Interviewer: The target is a DUF779 domain-containing protein from Zoogloea.

Target sequence: MTARIVATEAACRFIDELAAEFGPLMFLLSGGCCDGSVPNCYKVGEVQPGPTMVLLGDVAGAPFYLGHQEFSYYGSSQLTLDVEPGKGGDFSLDCGKGKAFVTRSRLFNENELSTLPPIPGH

Starting binder: SLMALYRRFEERVDSLIAQVKDPELRRDMERRAREFKREFEREAKEDTEEMVKEWRGKMRKLIIQFAIELNDYRARQAQ

Predicted starting complex, target first:
């Protein structure tokens, strides 16, 4: 019932647009690849996420991964993938499209926390 | 431009490597970054849209690989 990651309608449309150009997509929000809370968009298969990336859920058919440290920070929050005007990240597929993915967060309330889907190993 | 892109790539890679405390992993990442730089200098001759697109893809792939390796390293260090 309670989703850990959701996407706005605008984000879903932008995902569909990019997938039409590049094929299946994935998202990664990790301190190594991203500027803080700005997720990067990649093609599925460019690399393997590895055993320690956290699959937070799917948005418009694209898996959304969080790094280990980022999950420690965001694990009690719902993330919302949205779109704003911008250039996108240099090394993200939203680069140069006039709009860019952003991630917003809010803390879950106690009822939501009790109904979260489990994350293996966390 | 191609060179501006490379400098932003180099900044990102240096930032990733700086987060690694393990000497063996750091040295391995540094070696791979040096090999990438040599290939770039050897092959990225013209500042064209095609060349920028090609090298952005290669840069993205190395950044993702390093980010995943850093994440795995950090997860192992968490107790």

Designer: All structures and outcomes here are computed predictions, unconfirmed by experiment.

Interviewer: The first step is Q65->K and I68->N, in binder helix 3. Both old residues touch target V47, and I68 also meets P49. Would this variant outcompete its parent?

Designer: Plausibly not; they are predicted to be evenly matched, so the parent stays. N68 hydrogen-bonds to the target backbone at E46 and Q48, while K65 has no lasting contact. The pose shifts and binder R12 loses its salt bridge to target D35, so gains and losses may cancel.

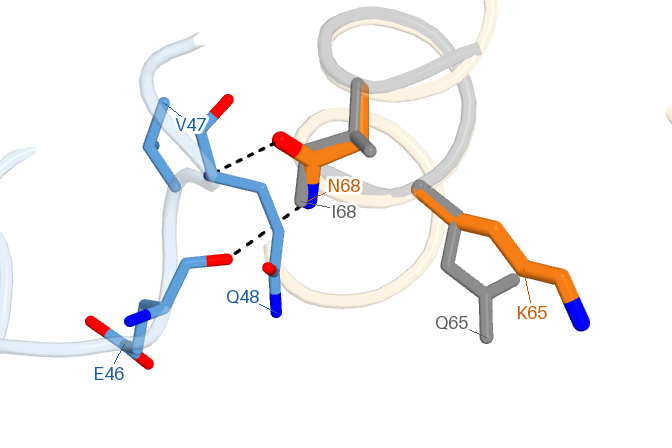
I68->N and Q65->K near target E46, V47 and Q48, with the old binder overlaid on the new pose, old side chains gray, new ones orange and target residues blue. Dashes in these pictures mark polar contacts in a single prediction; only those that persist from model to model count as bonds in the text.

Interviewer: Next come R60->W and I68->V. R60, in helix 3, lies against target Y42 and F91 and salt-bridges E46. Does this variant hold on more tightly?

Designer: Seemingly not; its predicted grip loosens greatly. W60 reaches target S92 and L93 but trades the salt bridge for a hydrogen bond, and V68 only grazes the target. Lost charge pairing, lost packing or both may be responsible.

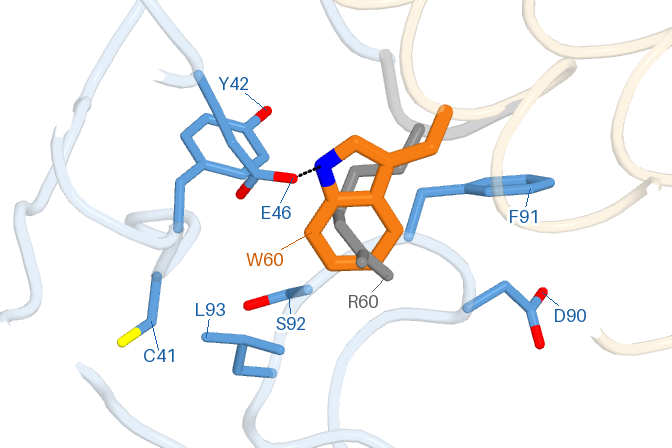
R60->W among target Y42, E46, F91 and L93.

Interviewer: Along helix 3, A67 touches target G32 and C33, R74 hydrogen-bonds to Q69, and A78 meets H68. Sort A67->S with R74->L and A78->R: stronger binder, weaker binder or no change?

Designer: No change is predicted, and the parent stays. S67 keeps target C33, L74 touches Q69 without the hydrogen bond, and R78 finds no stable partner. That hydrogen bond appears dispensable.

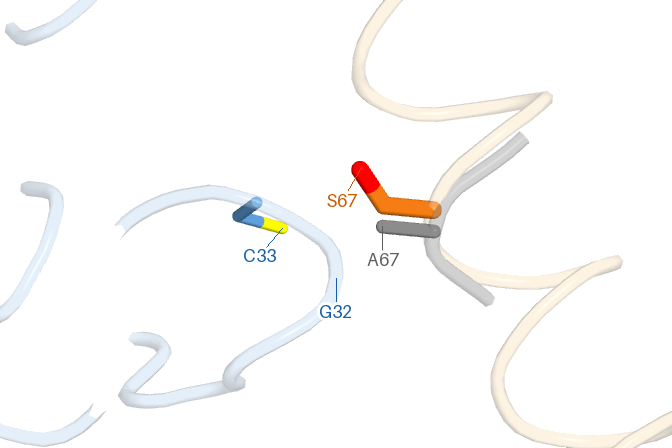
A67->S beside target G32 and C33.

Interviewer: Do I64->T, A75->I and A78->M weaken or strengthen the grip? In helix 3, I64 rests on target Y42 and V47, A75 on T52 and H68, and A78 on H68.

Designer: They weaken it greatly in the prediction. T64 adds a hydrogen bond to target Y42, I75 keeps its partners and M78 skims H68. Binder A67 loses target G32 and C33, suggesting that the helix sits less snugly.

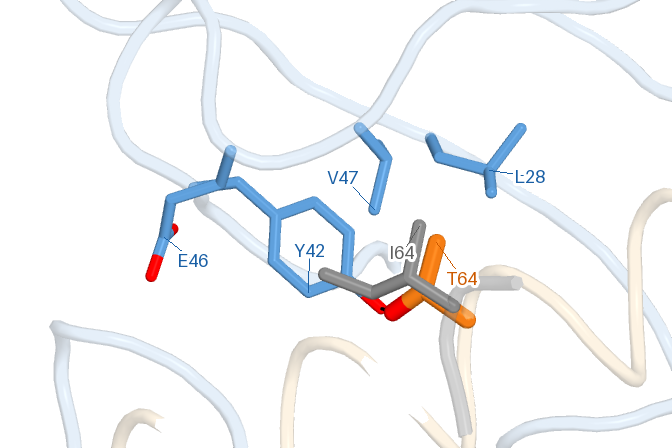
I64->T near target L28, Y42 and V47.

Interviewer: Take I64->F and R74->Q, replacing the residues facing target Y42 and V47, and Q69, respectively. Is this a stronger or weaker binder than the parent?

Designer: Stronger, as modelled, and it becomes the parent. F64 adds target M26 and L28 to its neighbours, while Q74 touches Q69 without a hydrogen bond. Wider hydrophobic contact may help in this setting, but neither mutation is isolated, so this is no rule about size.

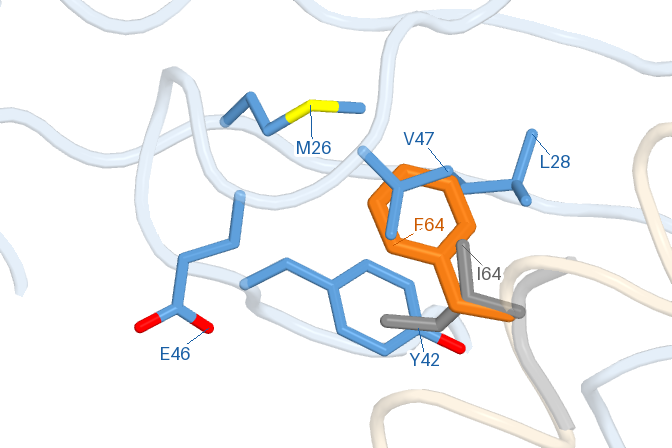
I64->F among target M26, L28, Y42 and V47.

Interviewer: How do R56->V and F64->Y affect the bound state? R56, in helix 3, holds target D90 by a salt bridge and a backbone hydrogen bond; F64 covers that hydrophobic patch.

Designer: It is predicted to be greatly destabilised. V56 hardly reaches target D90, while Y64 keeps the same neighbours. Losing arginine's bonds is a likely cause, though a hydroxyl in a greasy patch could also cost something.

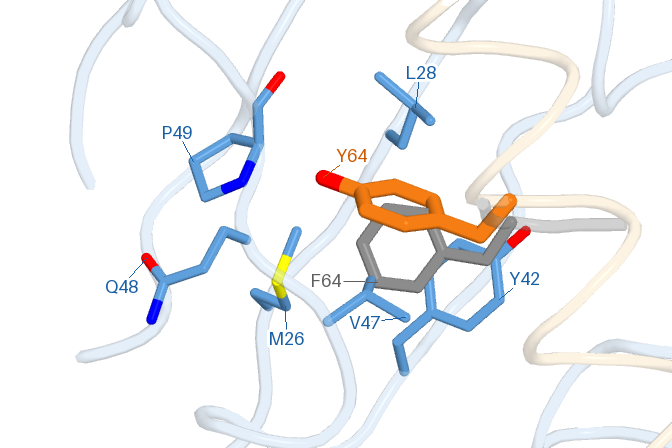
F64->Y among target M26, L28, Y42 and V47.

Interviewer: Now L16->T in helix 1, with R60->Y and A67->M. L16 touches target G32, R60 meets Y42, F91 and L93, and A67 meets G32 and C33. Would this outcompete the parent?

Designer: No, it is expected to lose. T16 disengages, Y60 hydrogen-bonds to target K43 and E46 but leaves F91, and M67 switches to L28. Binder R56 also loses its salt bridge. The new bonds apparently fail to repay those losses.

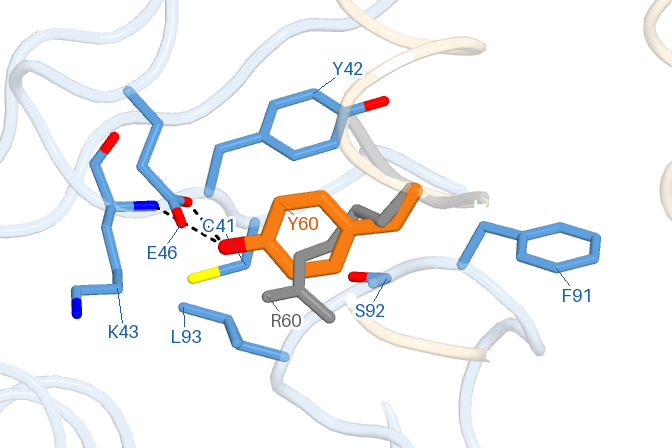
R60->Y near target Y42, K43, E46 and F91.

Interviewer: Consider R12->K, F64->I and N71->L. R12, in helix 1, pairs with target D35; F64 covers the hydrophobic patch; N71, in helix 3, hydrogen-bonds to target T52 and H68. Is the hold tighter?

Designer: Seemingly not; the modelled hold is far looser. K12 loses contact, I64 gives up target M26 and L28, and L71 only brushes the surface. Leucine cannot replace an amide's hydrogen bonds, and lysine is shorter than arginine, so several losses probably combine.

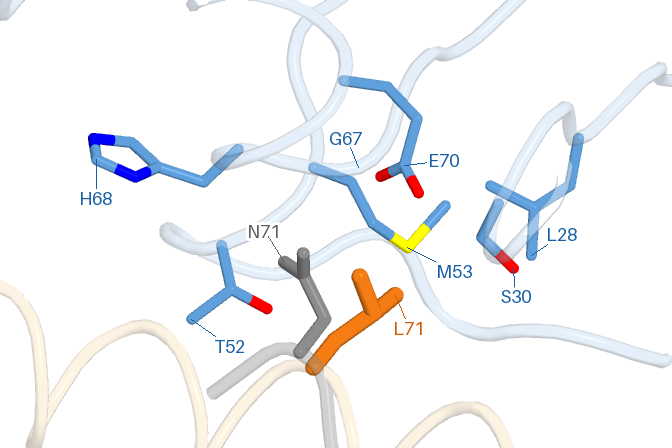
N71->L near target T52, M53, G67 and H68.

Interviewer: Which bin fits R8->Y, R56->K and L70->S: stronger, weaker or unchanged? R8, in helix 1, and R56 both salt-bridge target D90, while L70, in helix 3, grazes G32.

Designer: Weaker, by a large predicted margin. Y8 lies against target D90 and F91, K56 makes only faint contact, and S70 makes none that lasts. Both D90 bridges vanish, as does binder R12's bridge to target D35. Positive charge alone may be insufficient at 56.

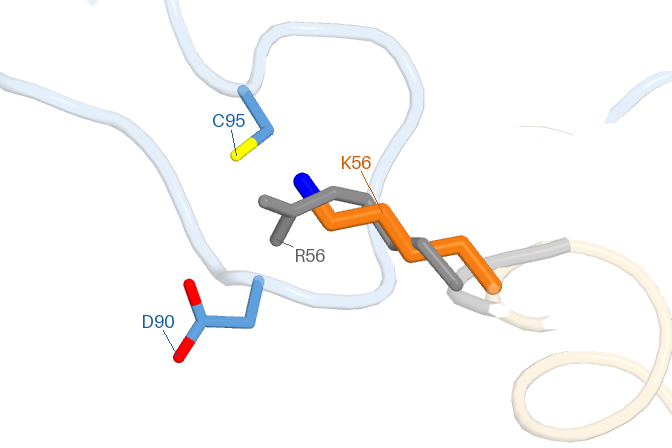
R56->K beside target D90 and C95.

Interviewer: Do Q65->E, I68->M and N71->D strengthen or weaken the grip? Q65 touches target V47, I68 meets V47, P49 and M53, and N71 bonds to T52 and H68.

Designer: They are predicted to weaken it. E65 loses contact, and M68 settles on target G50 and M53. D71 keeps some hydrogen bonds but loses the one to the T52 backbone and sits near target E70, where like charges may repel.

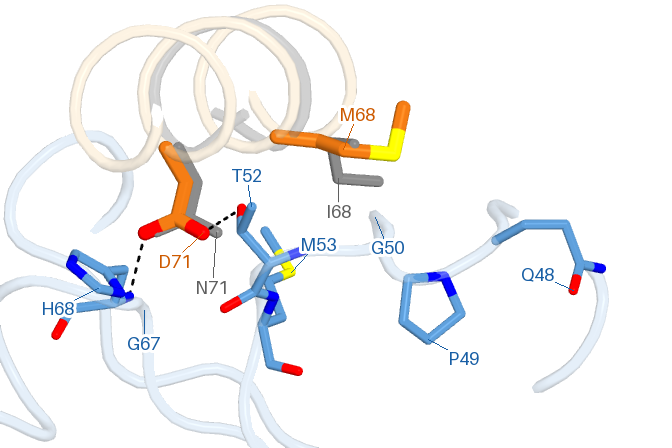
N71->D and I68->M near target G50, T52, M53 and H68.

Interviewer: In helix 3, I63 rests against target C33 and F91, and A78 now only skims H68. With I63->Y and A78->H, is the binder stronger or weaker than its parent?

Designer: Far weaker, by prediction. Y63 loses target C33 and only grazes N40, Y42 and F91, while H78 remains peripheral. The aromatic ring probably fits poorly where isoleucine nestles, though the mutations are not separated.

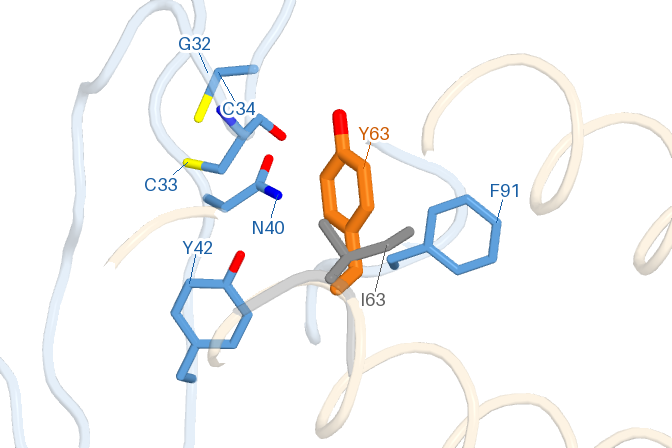
I63->Y among target C33, N40, Y42 and F91.

Interviewer: What do A67->I and D72->E do to the bound state? A67 meets target G32 and C33; D72, also in helix 3, scarcely reaches T52.

Designer: The modelled stability is essentially unaltered, so neither is kept. The longer E72 touches target P51 and hydrogen-bonds to T52, while I67 loses alanine's close contacts. One may offset the other.

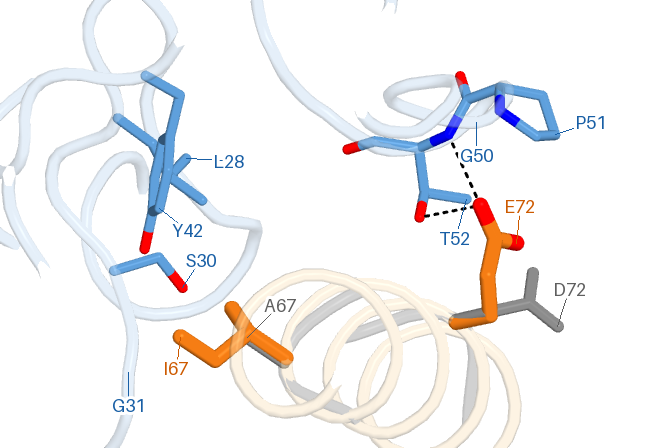
A67->I and D72->E near target L28, S30, P51 and T52.

Interviewer: Would a variant with M59->W and A75->L outcompete the parent? In helix 3, M59 leans on target F91, and A75 on T52 and H68.

Designer: Plausibly not; the predictions are about level, and the parent stays. Both larger residues keep the same partners, and binder R56 loses its salt bridge. Extra bulk seems to buy little, and losing that bridge is not always decisive.

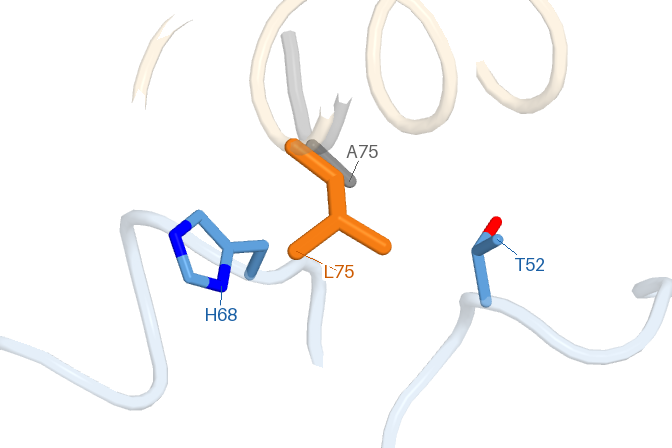
A75->L beside target T52 and H68.

Interviewer: Next are L16->I, K61->I and D72->E. L16 touches target G32, K61 in helix 3 touches E46, and D72 grazes T52. Does this variant hold on more tightly?

Designer: Seemingly yes, in the prediction, and it becomes the parent. I16 keeps target G32, I61 brushes E46 and V47, and E72 rests against T52. Glutamate's reach may help, but it brings no net gain alongside A67->I, and these modest contact changes do not clearly explain the result.

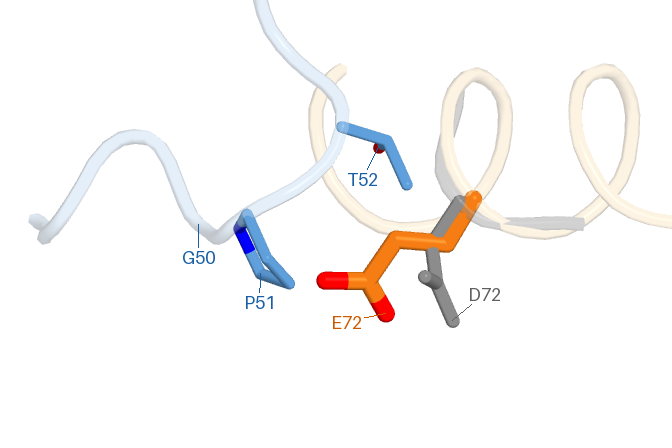
D72->E near target G50, P51 and T52.

Interviewer: Sort R12->I with A67->I as stronger, weaker or unchanged. R12 touches target C33 and C34 and salt-bridges D35; A67 sits against G32 and C33.

Designer: Weaker, as computed. I12 touches target C33 and F91 but cannot pair with D35, and I67 keeps only C33. Binder L5 and R56 also lose packing against target D90. The missing charge and added bulk could both contribute.

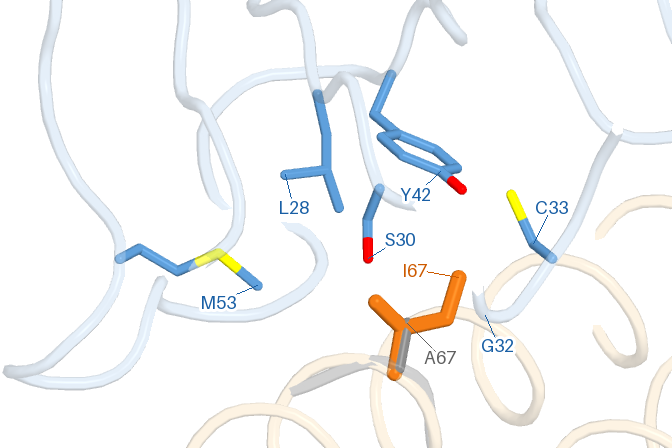
A67->I near target L28, G32, C33 and M53.

Interviewer: Do F64->G and I68->V weaken or strengthen the grip? F64 covers target M26, L28, Y42 and V47, and I68 touches P49 and M53.

Designer: They strengthen the predicted grip, giving a new parent. V68 keeps both partners, while G64 only skims target Y42 and V47. The contacts do not explain this gain. Smaller residues might let the helix settle differently, but the ring is evidently unnecessary in this background.

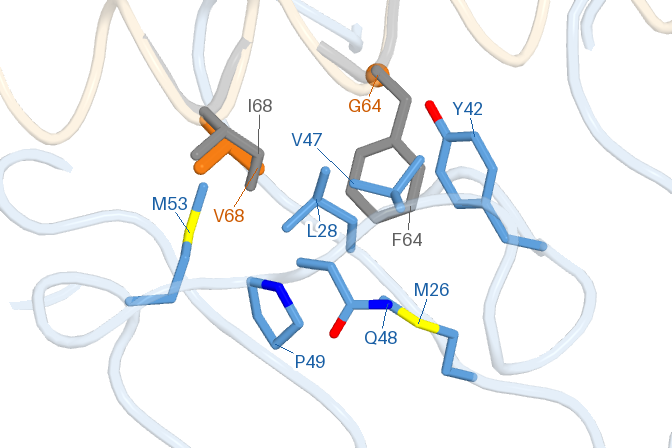
I68->V and F64->G near target Y42, V47, P49 and M53.

Interviewer: R8 salt-bridges target D90, and E72 touches target T52. Do R8->K and E72->K make a stronger or weaker binder than the parent?

Designer: Neither; it is predicted to be about on par, and the parent stays. K8 preserves the bridge and adds target F91, while K72 still meets T52. Either positive residue seems to serve at 8, and charge may matter little at 72.

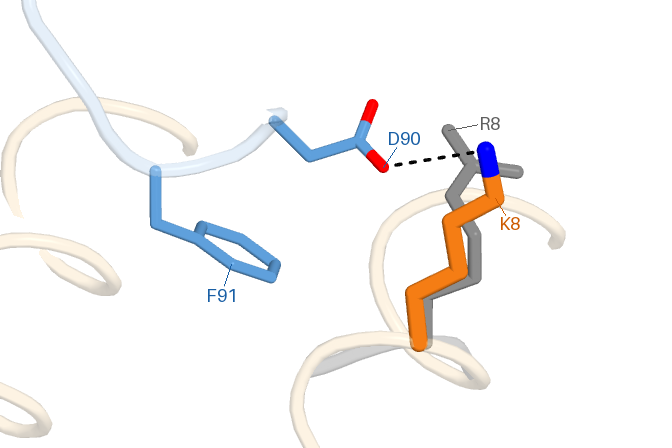
R8->K beside target D90 and F91.

Interviewer: Which design is best overall?

Designer: The one carrying L16->I, K61->I, I64->G, I68->V, D72->E and R74->Q. It is predicted to bind far better than the start, with a confidently modelled interface.

Its sequence: SLMALYRRFEERVDSIIAQVKDPELRRDMERRAREFKREFEREAKEDTEEMVKEWRGKMRILIGQFAVELNEYQARQAQ

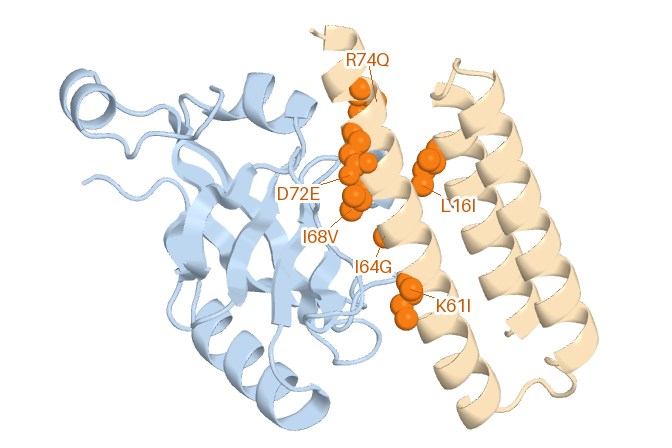
The whole final complex, with the target pale blue, the binder pale orange and side chains that differ from the start as orange spheres.

Interviewer: What does this target want from a binder?

Designer: The predictions favor positive side chains facing its acidic residues: binder R8 and R56 at target D90, R12 at D35, and R60 at E46. Lysine looks acceptable at 8, but every variant replacing arginine at 12, 56 or 60 fares worse, always alongside other mutations.

They also favor hydrophobic binder residues L5, F9, M59 and I63 around target F91, a small A67 against target G32 and C33, and the neutral amide of N71 hydrogen-bonding to target T52 and H68. The best design puts a compact hydrophobic residue at 68 against target P49 and M53, and a long side chain at 72 against T52. Binder position 64 follows no simple size rule, since both phenylalanine and glycine appear in improved designs.

The predictions argue against aromatic rings at binder positions 60 and 63, leucine or aspartate at 71, and giving up salt bridges simply to touch more of the target.